Student: The target is a DUF2383 domain-containing protein from Dinghuibacter.

Target sequence: MSSTANTQITAILESLIRTNDQRIRWYEKAITQLKPEDRDLVGVFESNLRRSQEHNEFLNEEIKDLDDESLVQQALREERPEGSPKFTGQNRHAVLMNCEVSETATQLAYQKALNNPQLPGYIKELLGEQREELEKMRRRIMALKTTAL

Starting binder: QDEIDAFILFFASDPSKEDYEYYISYFASLLESESDSDSDSDSDSSSEEVIELAQEMLEKLQDRLQELEAQQ

Tutor: Every structure and outcome here is a computer prediction, with no binding measured.

Student: The first step changes the binder's I to T at position 4, A to P at position 12 and D to I at position 63. What do the old residues touch?

Tutor: In the first helix, I4 rests on the target's L108 and K112, and A12 on its W26 and P85. D63, in the third helix, grazes target M97. The variant ranks lower and has no reliable placement. Proline may disrupt the helix, but the mutations can't be judged separately.

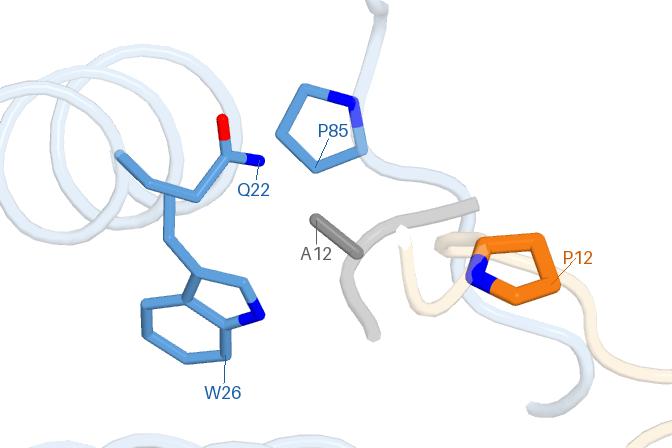
A to P at position 12, overlaid on the earlier pose near Q22, W26 and P85, with the old side chain gray, the new orange and target residues blue. The close-ups each come from a single predicted structure, whose polar contacts are dashed; the text goes by what most predictions agree on, which may be fewer bonds.

Student: What about I to F at position 4, L to F at position 61 and E to K at position 67?

Tutor: I4 has those same partners, while L61 skims target V101 and E67 skims target H93 and M97. Predicted binding is far weaker, and the pose is uncertain. The larger rings might be hard to fit, though no single mutation can be blamed.

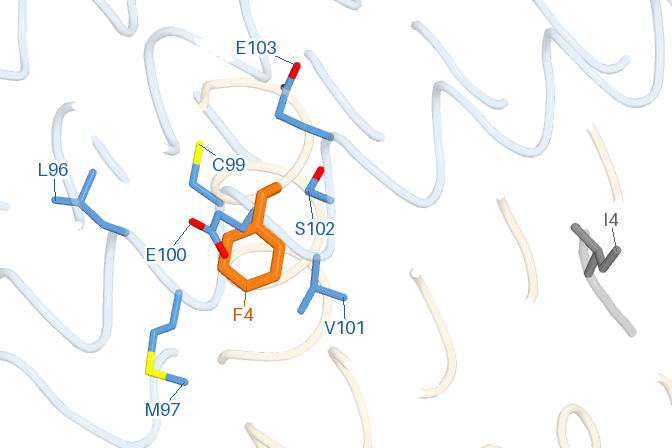
I to F at position 4, overlaid on the earlier pose near target M97, E100 and V101.

Student: Binder F7 lies against target V101 and A105. How does F to L at position 7 fare?

Tutor: It ranks about level, so the starting design remains the incumbent, our best so far. L7 only brushes A105, which suggests that the ring's fuller contact is dispensable here.

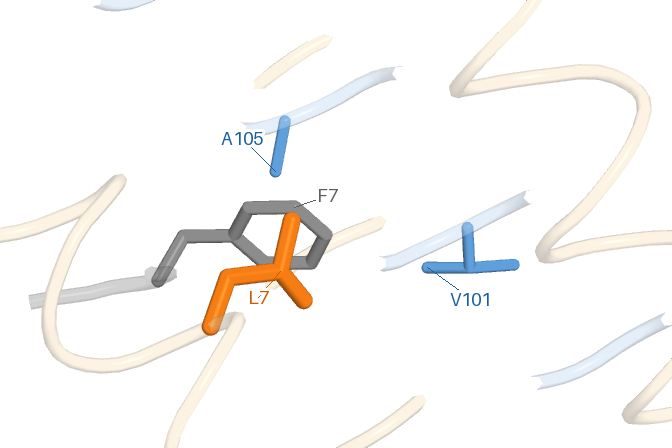
F to L at position 7, with target V101 and A105.

Student: And L to I at position 68, where the binder makes no consistent contact?

Tutor: The rank hardly moves, and the mutation isn't kept. I68 makes no lasting contact either, as one might expect of so similar a side chain. Binder A12 loses touch with target P85, at no apparent cost.

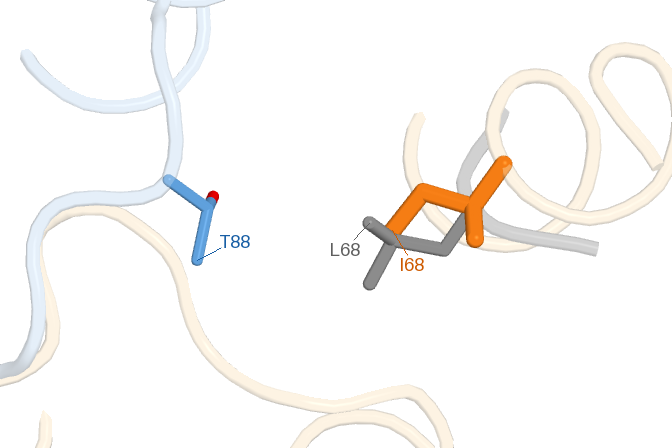
L to I at position 68, with target T88.

Student: Suppose we combine A to G at position 12, L to F at position 53 and R to M at position 64.

Tutor: A12 meets the target's W26 and P85. In the third helix, L53 sits against its Q107, L108 and Q111, and R64 against its M97. This variant is far inferior by the score, with no dependable pose. Glycine may loosen the helix, or phenylalanine may crowd its site.

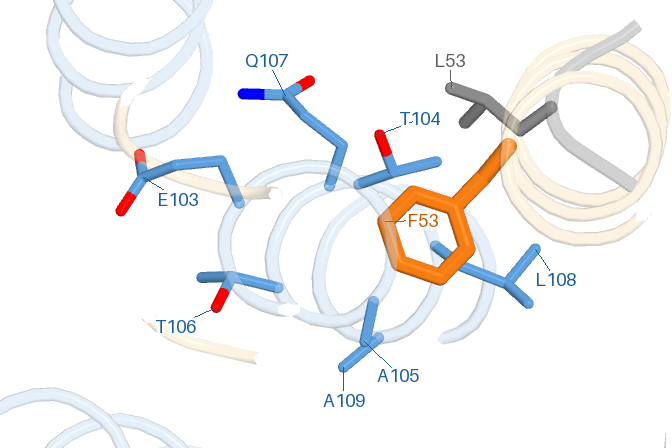
L to F at position 53, overlaid on the earlier pose near target T104, Q107 and L108.

Student: Binder I8 nestles among target T19, Q22 and A105. What does I to H at position 8 do?

Tutor: It is predicted to bind worse, and its placement is unclear. Histidine is more polar than isoleucine, so this site probably prefers a hydrophobic side chain.

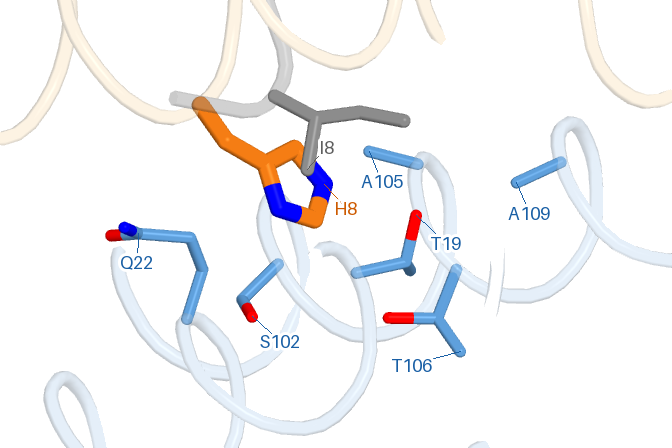
I to H at position 8, with target T19, Q22 and A105.

Student: Binder E56 forms a salt bridge with target R138. What happens with E to R at position 56?

Tutor: The design ranks far lower and finds no trustworthy pose. An attraction gives way to a positive charge beside another arginine, so repulsion is a likely cause.

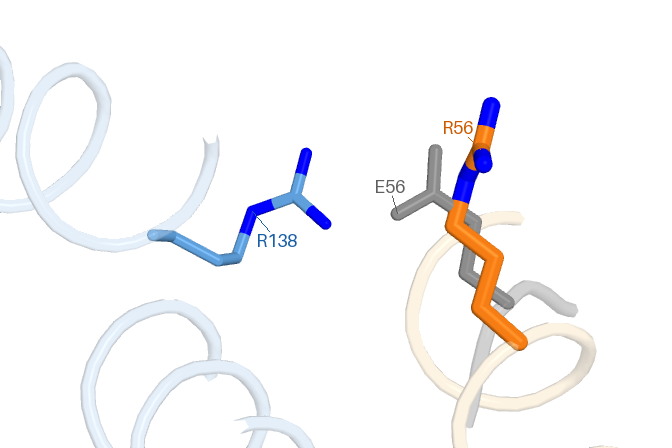
E to R at position 56, with target R138.

Student: How about I to F at position 8, L to M at position 53 and R to Y at position 64?

Tutor: I8 contacts the target's T19, Q22 and A105, L53 its Q107, L108 and Q111, and R64 its M97. The combination ranks worse. Without a reliable pose, the contacts can't tell us which mutation is responsible.

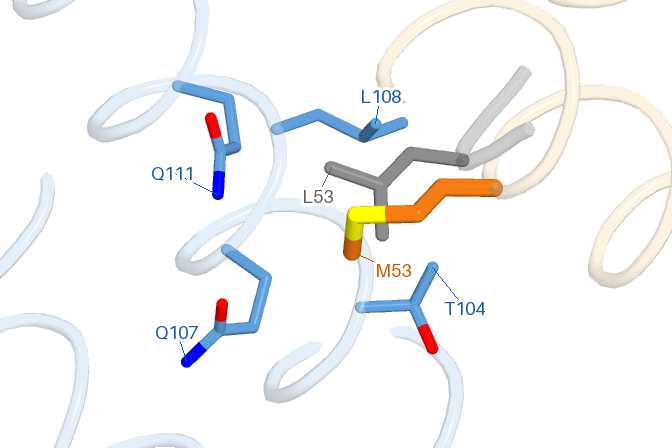
L to M at position 53, with target T104, Q107, L108 and Q111.

Student: What if the only mutation is L to K at position 53, replacing the leucine on target Q107, L108 and Q111?

Tutor: Predicted binding is much weaker, and the binder can't be placed with confidence. Lysine probably brings charge where L108 needs a nonpolar partner, and the target's nearby R131 and R138 may repel it.

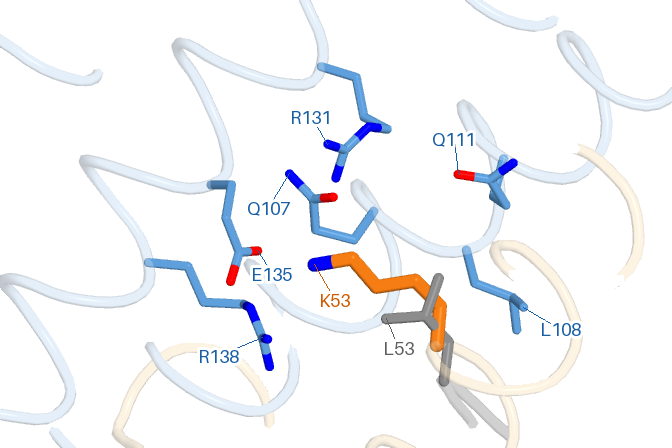
L to K at position 53, overlaid on the earlier pose near target L108, R131 and R138.

Student: Binder D14 is in a loop and just reaches target K86 and T88. Does D to R at position 14 matter?

Tutor: It ranks far worse, with no settled pose. Even a light contact can be sensitive to charge: arginine may be repelled by K86, or the loop may depend on aspartate for its shape.

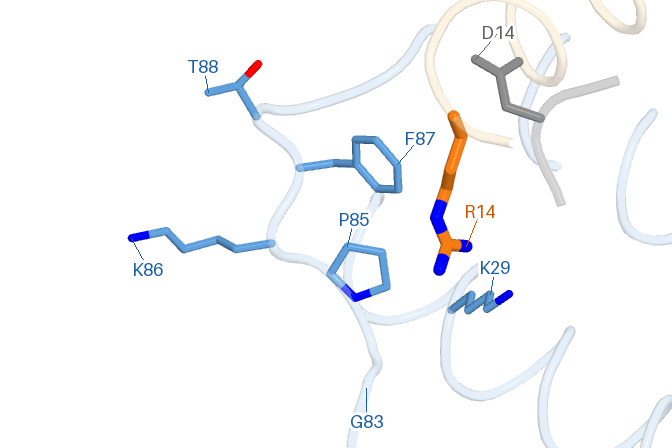
D to R at position 14, with target K29, K86 and T88.

Student: Binder D42 is also in a loop, with no regular target partner. What about D to V at position 42?

Tutor: Predicted binding is essentially unchanged, so the incumbent stays. V42 also keeps clear of the target, which probably explains why removing the charge matters so little.

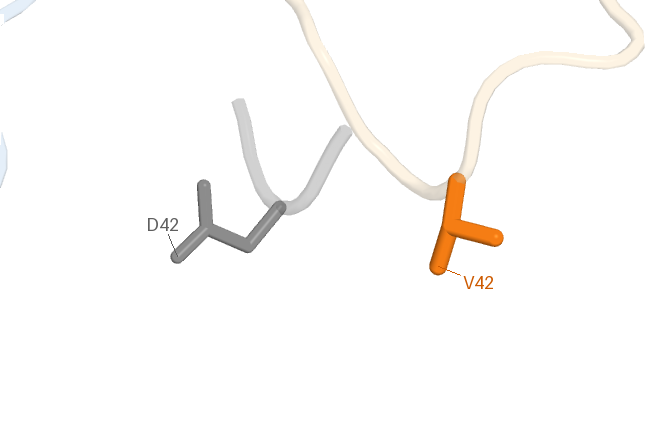
D to V at position 42, with the old binder overlaid on the new pose and no target residue near enough to draw.

Student: Now take I to F at position 8, S to D at position 46 and R to L at position 64.

Tutor: I8 touches target T19, Q22 and A105, S46 hydrogen bonds to target N115, and R64 leans on target M97. The result is roughly tied by the score and isn't kept. F8 adds target W26 to its partners, and L64 holds on to M97, which binder D63 now meets too. D46 touches N115 without the hydrogen bonds, and A12 leaves P85. Gains and losses may cancel.

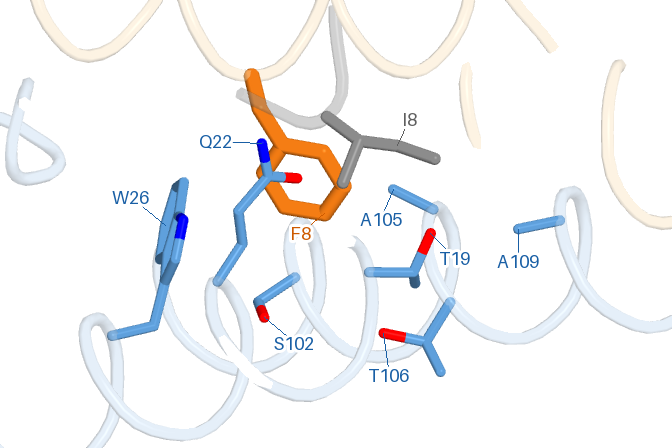
I to F at position 8, with target T19, Q22, W26 and A105.

Student: What does E to R at position 67 do, given that E67 only skims target H93 and M97?

Tutor: It ranks much the same, and the starting design still stands. R67 merely grazes M97, so its charge seems unimportant. Elsewhere, binder D5 meets target R18, and binder L30 and V50 meet target L108, with no evident benefit.

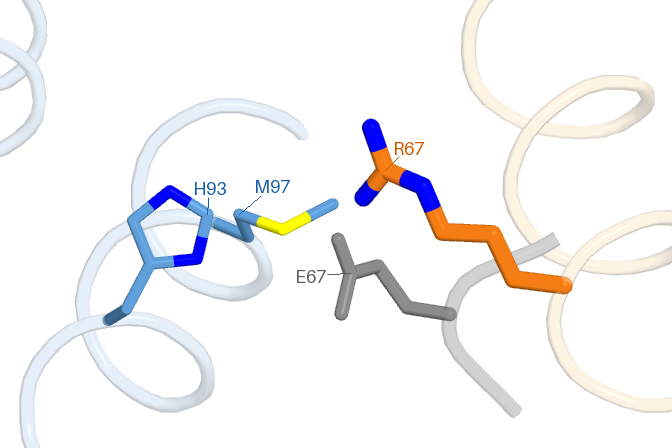
E to R at position 67, with target H93 and M97.

Student: Binder K60 makes a salt bridge with target E100 and lies near target R138. How does K to L at position 60 turn out?

Tutor: It ranks higher and becomes the incumbent. L60 lies against E100 and reaches target V101, while A12 slips off P85. Added hydrophobic contact and relief from repulsion by R138 probably outweigh the lost salt bridge.

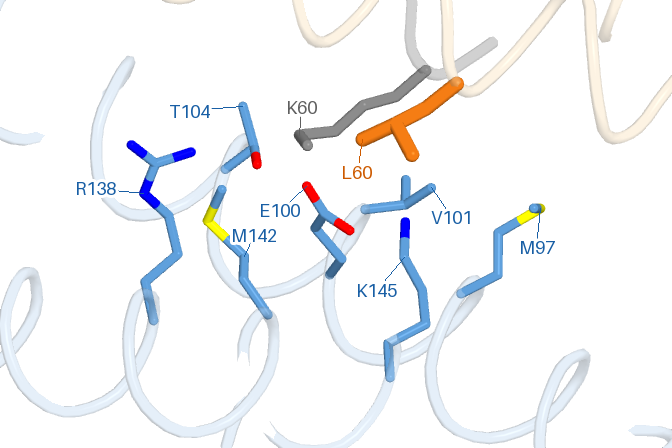
K to L at position 60, with target E100, V101 and R138.

Student: On that incumbent, what about D to E at position 5, K to V at position 17 and R to L at position 64?

Tutor: D5 has a hydrogen bond to target S15 and a salt bridge to target R18. K17, in the second helix, has no stable partner on the target. R64 touches target M97 and here hydrogen bonds to target N98. The variant is predicted to bind better, so all three carry forward.

E5 keeps both polar links and also lies along R18, perhaps thanks to its extra length. V17 stays off the target, and L64 retains M97 but gives up the hydrogen bond. Binder L9 gains target Q22, while I4 loses target K112. The credit can't be assigned, particularly as L64 also appears in an earlier tie.

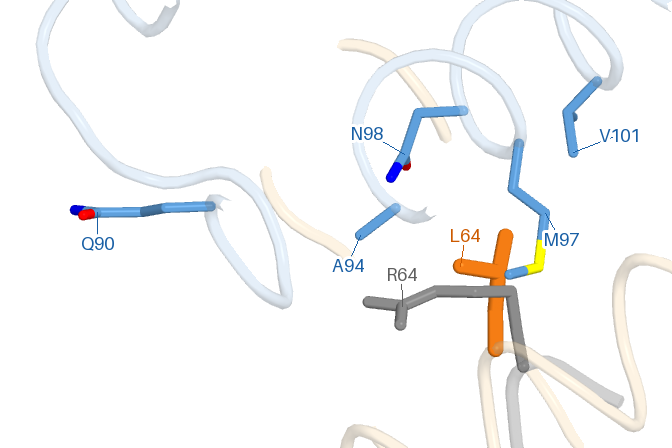
R to L at position 64, with target M97, N98 and V101.

Student: And if we add I to F at position 8, A to W at position 12 and E to I at position 67?

Tutor: I8 still sits on the target's T19, Q22 and A105. A12 now only brushes its Q22, W26 and K29, and E67 its T88, A94 and M97. This design is superior by the score and replaces the incumbent.

F8 extends to the target's W26 and S102, W12 spreads over its R25 and the loop residues P81, G83, S84 and P85, and I67 meets its T88. Binder Y20 gains a hydrogen bond to T88, and L60 reaches M97. The contact between L9 and Q22 goes, as does the salt bridge between E56 and R138. Broader nonpolar coverage probably helps, though none of these mutations is tested alone.

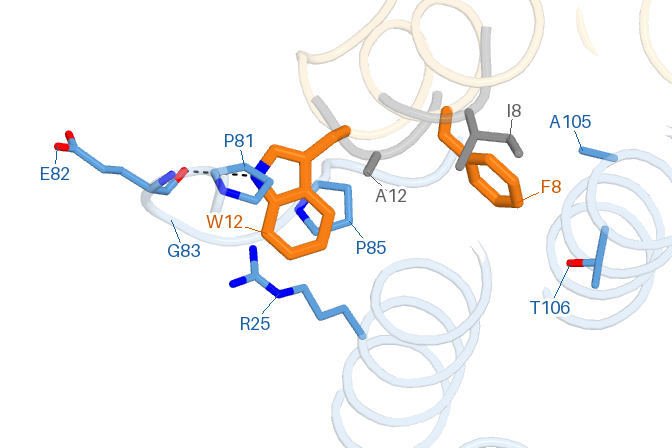
A to W at position 12 and I to F at position 8, with target R25, P81, P85 and A105.

Student: Which design is best overall?

Tutor: That last one, which ranks far higher than the start and has a confidently predicted interface.

Final binder: QDEIEAFFLFFWSDPSVEDYEYYISYFASLLESESDSDSDSDSDSSSEEVIELAQEMLELLQDLLQILEAQQ

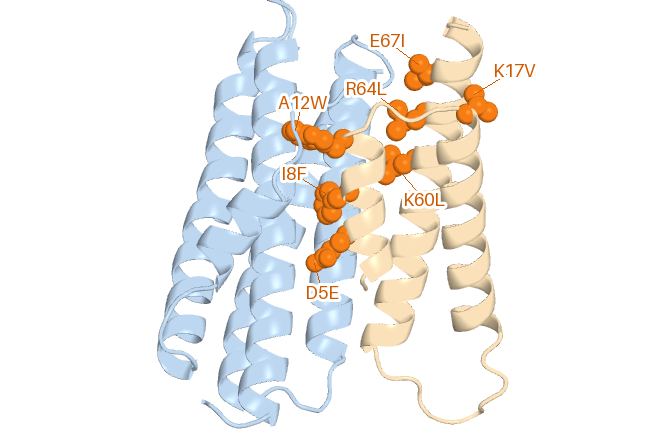
The final complex, with the target pale blue, the binder pale orange and side chains that differ from the start as orange spheres.

Student: So what does this target want from a binder?

Tutor: The predictions favor hydrophobic cover along the target helix carrying M97, V101, A105 and L108. The binder supplies it through I4, F7, F11, F27, L53, M57, L60 and L64, with the clearest evidence for leucine over lysine at 53 and 60. Aromatic F8 near target W26, W12 on the P85 loop and I67 on T88 are favored as a group.

Polar links surround that core: binder E5 with target S15 and R18, Y20 with T88, S46 with N115, and E49 with Q111.

The predictions disfavor histidine at binder position 8 and positive charge at 14, 53, 56 and 60, near the target's K86 or R138. Since the best design lacks the E56 salt bridge, avoiding repulsion there seems to matter more than keeping the pair.